Interviewer: We start from an 85-residue minibinder with this sequence: SEEKKEILREGLKEIDRLVESAERIAKNPGKEEKVREIRVLADFYKEDGLFAYIESEGESPEELLRKIQKIRDKIKEKLEEIISQ

Its target is a DUF3006 domain-containing protein from Eubacteriales: MNPNEGFVEEIRETGATVVRLDRSRFVIARSALPDQARVGDFITQTNQKTFQIDPERTEKRRQELRRMTDSCMQ

This is the structural model for those sequences.
């Protein structure tokens, strides 16, 4: 698993919390996050100081999670 | 086990109730991003619950219940933060 990618969980003045695919969390500086990034976006590291949004992975993973949780609730 | 599956199901339902309550409070003009944020958190914490259940082999149902309750408490705290400002 790439340790420097995941879904944005929370954005604060001090930084952003990112949830990895294994459900662990890490924090990045607010300056490392693209200006247009929002909660729920999947981000990947582009260099040691910056991240970028992957819209395709954002949508694909969210759809899979919804299918899995909906199935468990039926 | 059927007991563990019921614990998971009830936990997910409780998360849904918390989320629905938060969405009602956040449903004001200009608050569309908060509603999106609330829905994303629901996905994250329901996934945490699902994986706690999946990983519960060898654990008691009481251990799973404690984990699910911690997840519920954590999402409740996060939802309150979103709503408050």
């Amino acid at each position: 698993m790439n340790p420097n990618e995941g879904f944005v969980e929370e954005i604060r003045e001090t930084g952003a919390t990112v949830v990895r695919l294994d459900r662990s969390r890490f924090v990045i500086a607010r300056s490392a996050l693209p200006d247009q990034a929002r909660v729920g976006d999947f981000i990947t590291q582009t260099n040691q100081k910056t991240f970028q949004i992957d819209p395709e992975r954002t949508e694909k993973r969210r759809q899979e999670l919804r299918r899995m949780t909906d199935s468990c609730m039926q | 086990s059927e007991e563990k599956k019921e614990i998971l199901r009830e936990g997910l339902k409780e998360i849904d109730r918390l989320v629905e309550s938060a969405e009602r409070i956040a449903k004001n003009p200009g608050k569309e991003e908060k509603v999106r944020e609330i829905r994303v958190l629901a996905d994250f914490y329901k996934e945490d619950g699902l994986f706690a259940y999946i990983e519960s082999e060898g654990e008691s149902p009481e251990e799973l219940l404690r984990k699910i309750q911690k997840i519920r408490d954590k999402i409740k705290e996060k939802l309150e933060e979103i709503i408050s400002q």

How does the binder sit?

Designer: Mostly on its second helix. Binder E33 and R36 form salt bridges with target R38 and D41, while F44 rests on target F7, V8 and E9. Binder E47 and D48 pair with target arginines. From the first helix, L8 and L12 meet target C72 and M73. These structures, and whether each mutation helps or harms binding, are computed predictions that no measurement has confirmed.

Interviewer: What happens with R9N, E37Q and L50V in the binder?

Designer: R9 grazes target C72 and Q74, E37 lies against target V39, and L50 against target M68. The set is predicted to be tolerated, so the starting design remains the incumbent, our best so far. The variant cannot be placed reliably, leaving its contacts unknown.

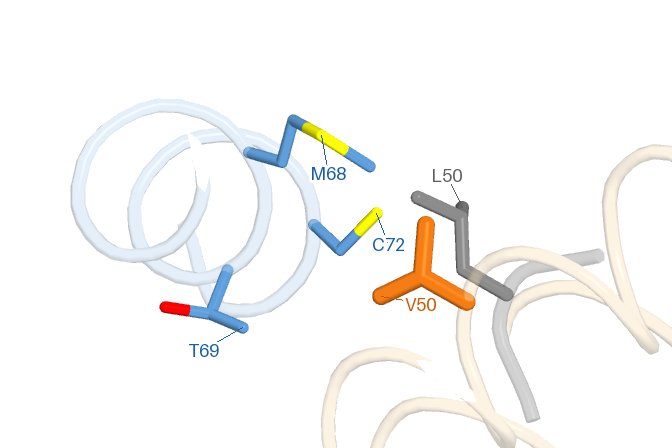
Binder L50V near target M68, T69 and C72, with the old side chain gray, the new one orange and target residues blue. In every panel, a dashed line is a polar contact in that particular model; some don't hold up in repeat predictions, and the text doesn't count them.

Interviewer: And V40A?

Designer: V40 sits on target V39 and G40. Predicted binding is about level, and the incumbent stays. The pose is uncertain, but valine's extra bulk seems dispensable.

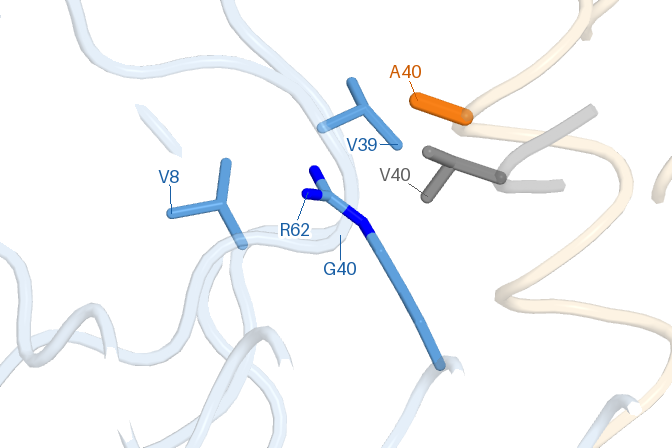
Binder V40A beside target V8, V39, G40 and R62.

Interviewer: What about V40A with L41V and F51Y?

Designer: Besides V40's contacts, L41 brushes target E9 and F51 leans on target R23. This is a large predicted gain, and all three enter the incumbent. A40 retains target V39, V41 just reaches it, and Y51 stays on target R23. Binder R9 settles against target M73, while binder D48 loses its bridge to target R25. Binder K78 no longer sits near target R12, possibly easing repulsion. Since V40A alone changes little, the benefit probably needs one or both of its companions.

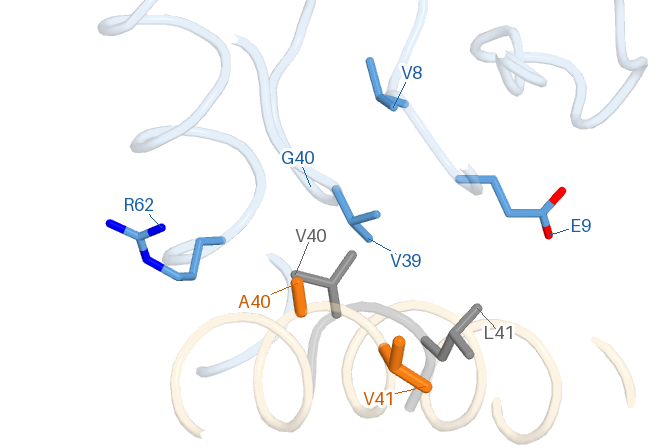
Binder V40A and L41V with target V8, E9, V39, G40 and R62.

Interviewer: How do L12R, E47D and D48S fare?

Designer: L12 touches target T69 and M73. E47 bridges to target R61 and touches L65, and D48 pairs with target R23. The variant is predicted to bind far worse and is dropped. No dependable pose emerges. Putting charge into a greasy contact could hurt, as could shortening or removing acids near arginines, but the trial cannot separate these.

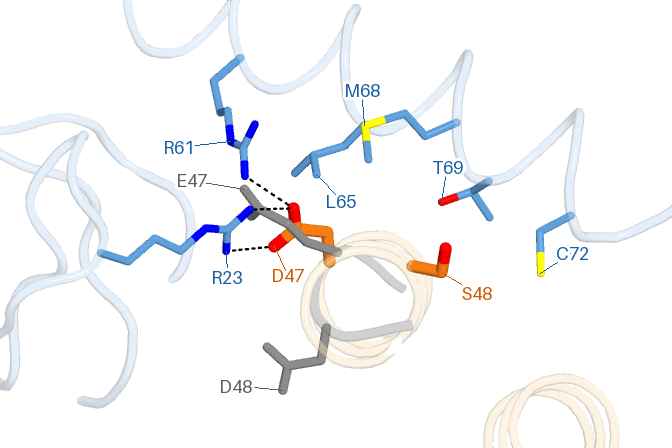
Binder E47D and D48S with target R23, R61, L65, M68, T69 and C72.

Interviewer: What does E33Q do?

Designer: E33 lies along target R38 and forms a salt bridge with it. The mutation is predicted to be very damaging, so E33 stays. The new contacts are uncertain, but glutamine is about the same size and neutral, which suggests the charge matters.

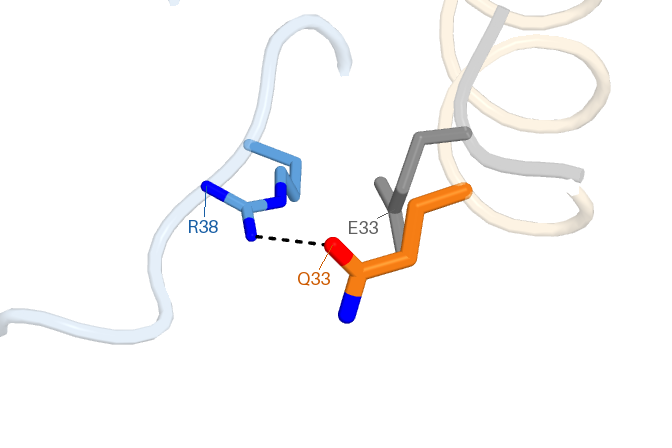
Binder E33Q beside target R38.

Interviewer: And R36P?

Designer: R36 rests against target R38 despite their like charges, hydrogen-bonds to the backbone of target V39, and pairs with target D41. Proline brings a large predicted loss and is discarded. There is no trustworthy pose, though proline cannot supply those polar interactions and may also distort the helix.

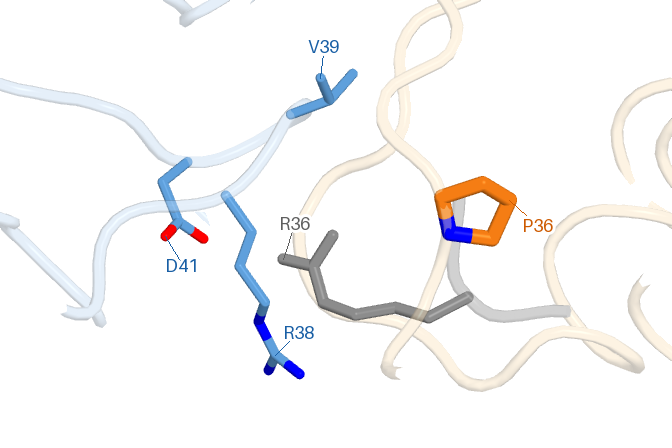
Binder R36P, laid onto the earlier design's pose, with target R38, V39 and D41.

Interviewer: What about D43M?

Designer: D43 contacts target L65. Methionine is predicted to bind worse, so the incumbent stands. It still meets that leucine, while binder K46 loses target T69. An acid may better suit the surroundings, which include target R62 and R66.

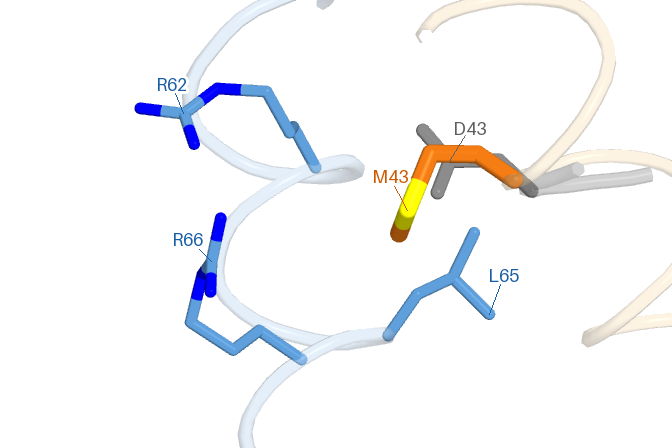
Binder D43M among target R62, L65 and R66.

Interviewer: And K13I, on the first helix?

Designer: K13 lies against target M73. The mutation is predicted to be tolerated but is not carried forward. Isoleucine keeps that contact, binder K5 gains target C72, and binder K46 loses target T69. Either side chain's hydrocarbon apparently serves against methionine.

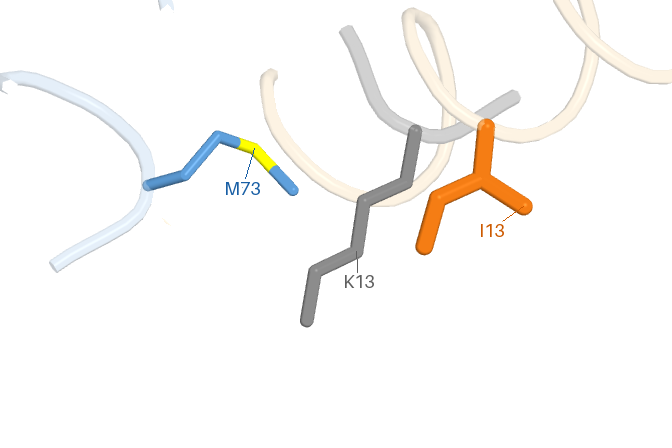
Binder K13I beside target M73.

Interviewer: How does L50F fare?

Designer: L50 rests on target M68. Phenylalanine is predicted to be advantageous and joins the incumbent. It spans target L65, M68, T69 and C72, so broader coverage of this largely nonpolar helix face is the likely reason. Elsewhere, binder L12 trades target M73 for C72, binder F44 gains target R61, and binder K46 leaves target T69.

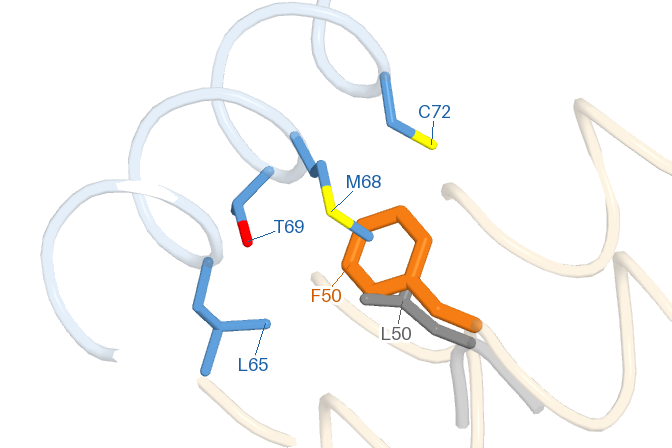
Binder L50F with target L65, M68, T69 and C72.

Interviewer: What about L8I, D16G and E33R?

Designer: L8 contacts target C72, D16 skims target M73, and E33 pairs with target R38. The predicted loss is large, and none is kept. I8 and G16 have no lasting target contact, R33 faces the like charge of target R38, and binder F44 loses target G40. Harm from the charge reversal would fit E33Q, though the other mutations may contribute.

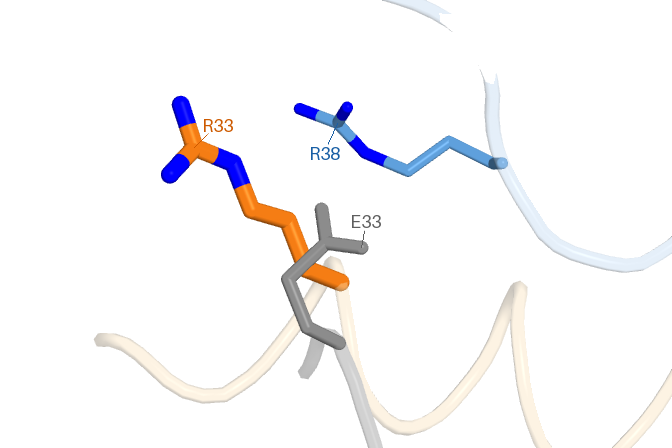
Binder E33R beside target R38.

Interviewer: And R36N, E37L and D43L?

Designer: R36 engages target R38, V39 and D41, E37 lightly touches target V39, and D43 meets target L65. The set is predicted to be very damaging and is rejected. Its placement is unresolved. Positions 36 and 43 have each fared worse when mutated alone, so both are suspects.

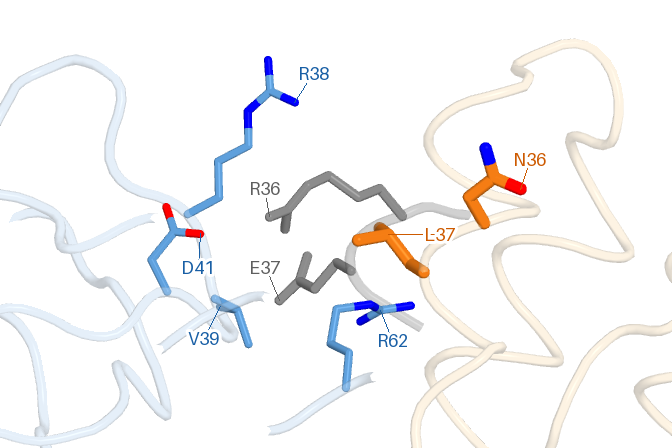
Binder R36N and E37L, laid onto the earlier design's pose, with target R38, V39, D41 and R62.

Interviewer: What does R9K do?

Designer: R9 hydrogen-bonds to the backbone of target C72 and lies on M73. Predicted binding is essentially unchanged, and the incumbent keeps arginine. Lysine holds target M73 without the hydrogen bond, and binder L12 regains that methionine. The bond therefore seems expendable.

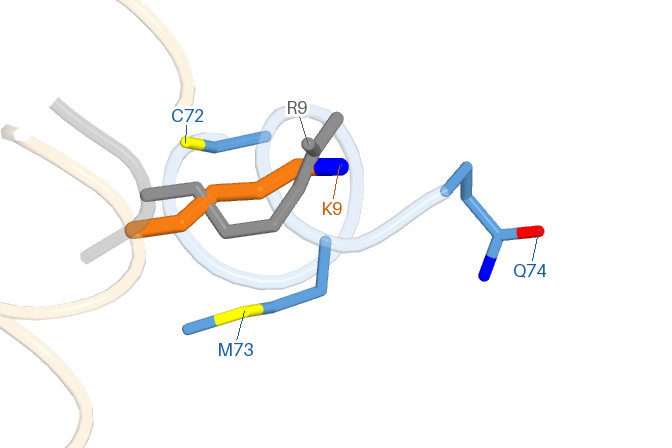
Binder R9K near target C72, M73 and Q74.

Interviewer: And Y53M?

Designer: Y53, on the second helix, has no consistent contact with the target. The variant is predicted to bind better and becomes the incumbent. Methionine has none either, so the contacts do not explain the gain.

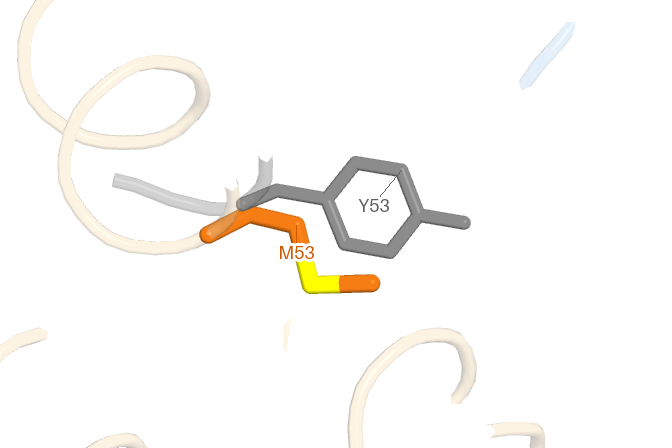
Binder Y53M, with no target residue close enough to draw.

Interviewer: How about R9K with R17E and V35I?

Designer: R9 holds target C72 and M73, while R17 and V35 have no regular target partner. The variant is predicted to bind far worse and is set aside. The pose shifts, none of the new residues steadily touches the target, and binder F50 loses target C72. Because R9K alone is tolerated, R17E, V35I or the combination probably acts indirectly.

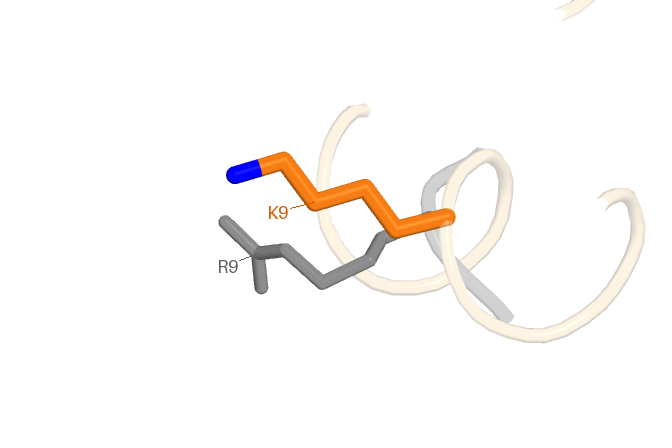
Binder R9K, with the old binder laid onto the new pose and no target residue close enough to draw.

Interviewer: What happens with Y45A?

Designer: Y45 hydrogen-bonds to target E9 in the starting design but has no stable target contact in the incumbent. Alanine is predicted to be tolerated, though it is not adopted. It has no stable partner either. Binder E47 loses target L65 and binder K78 loses its bridge to target E10, so those contacts and the ring all appear dispensable here.

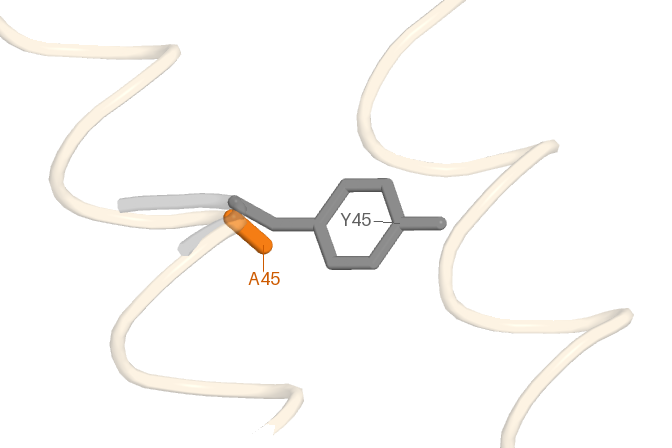
Binder Y45A, with no target residue near enough to show.

Interviewer: And R9K with D16L and G49A?

Designer: R9 still engages target C72 and M73, D16 grazes target M73, and G49 has no persistent target contact. This is a predicted gain, and the incumbent takes all three. K9 keeps only target M73, L16 brushes target T69 and M73, and binder F50 loses target C72. Leucine and alanine favor helices more than aspartate and glycine do, which may help, but neither mutation is tested alone.

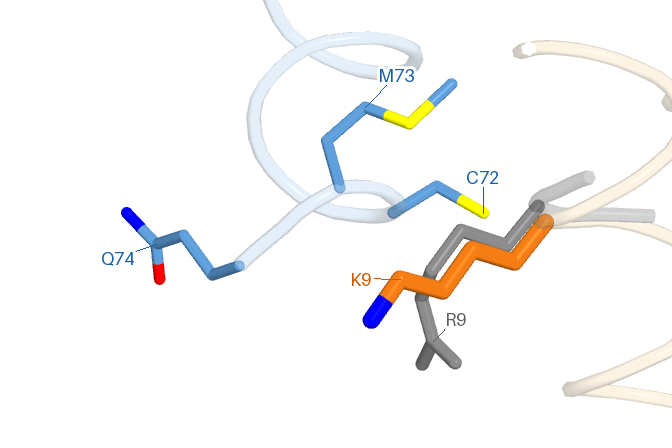
Binder R9K with target C72, M73 and Q74.

Interviewer: What about E47Y?

Designer: E47 now bridges to target R23 and R61 and touches L65. Tyrosine is predicted to be damaging, so E47 stays. The ring lies on target R61 and L65 and hydrogen-bonds to target E64, with both bridges gone. Binder K46 and F50 gain contacts on the target helix, while binder F44 loses target R61. Either lost charge or added bulk could be responsible.

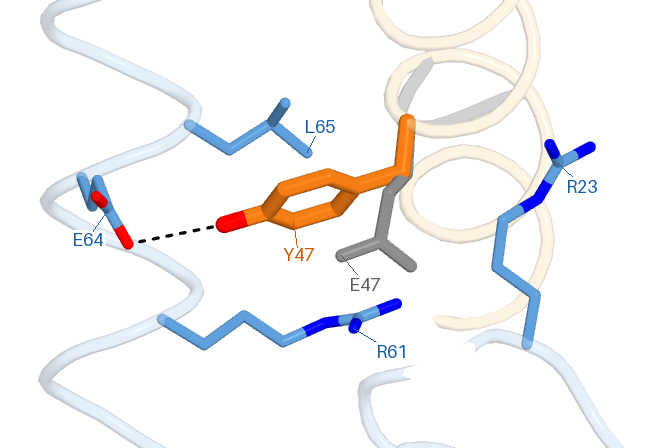
Binder E47Y among target R23, R61, E64 and L65.

Interviewer: And E47N?

Designer: It replaces the same glutamate, with its bridges and its contact with target L65. Predicted binding is about the same, and the incumbent holds. Asparagine keeps that leucine but forms neither bridge, and binder F44 again loses target R61. That points to tyrosine's bulk or shape, more than the missing charge, as its problem.

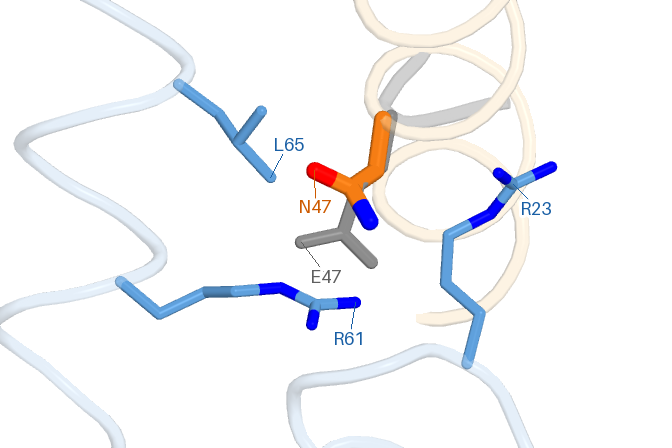
Binder E47N among target R23, R61 and L65.

Interviewer: How does Y51L fare?

Designer: Y51 leans on target R23. Leucine is predicted to be tolerated and does not displace the incumbent. It only skims that arginine, suggesting the ring is not essential.

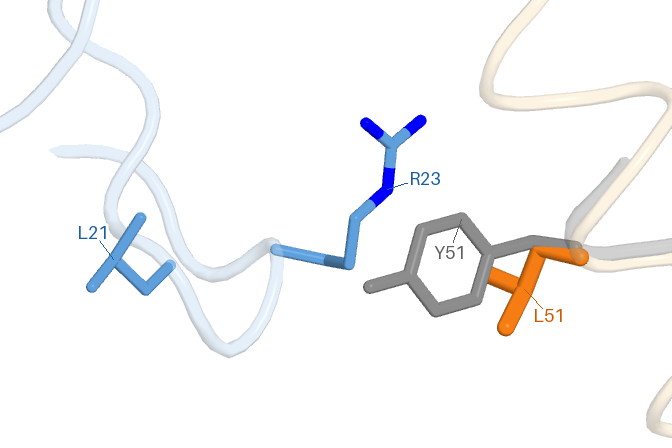
Binder Y51L near target L21 and R23.

Interviewer: Which design is best overall?

Designer: The incumbent carrying R9K, D16L, V40A, L41V, G49A, L50F, F51Y and Y53M. It is predicted to bind far better than the start, with a confidently modelled interface. Its sequence is: SEEKKEILKEGLKEILRLVESAERIAKNPGKEEKVREIRAVADFYKEDAFYAMIESEGESPEELLRKIQKIRDKIKEKLEEIISQ

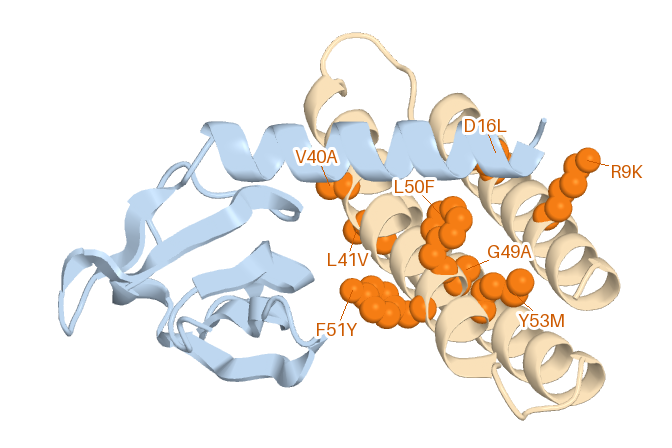
The final complex, with the target pale blue, the binder pale orange and side chains that differ from the start as orange spheres.

Interviewer: What does this target want from a binder?

Designer: The predictions favor an acid at binder position 33, facing target R38, and an arginine at 36, reaching target D41 and the V39 backbone. They prefer aspartate to methionine at 43, and phenylalanine to leucine at 50, against target M68 and T69. Binder L8, K9, L12 and K13 cover target C72 and M73 with hydrocarbon, and a small residue at 40 suffices against target V39. Binder F44 nestles among target F7, V8, E9, V19, G40 and R61, although no trial tests it.

Binder E47, D48 and Y51 face target R23, with some latitude: 47 accepts asparagine and 51 accepts leucine. Positions without steady contacts matter too, as methionine at 53 shows. The predictions argue against neutralizing or reversing the charge at 33, putting proline at 36, or placing a bulky ring at 47.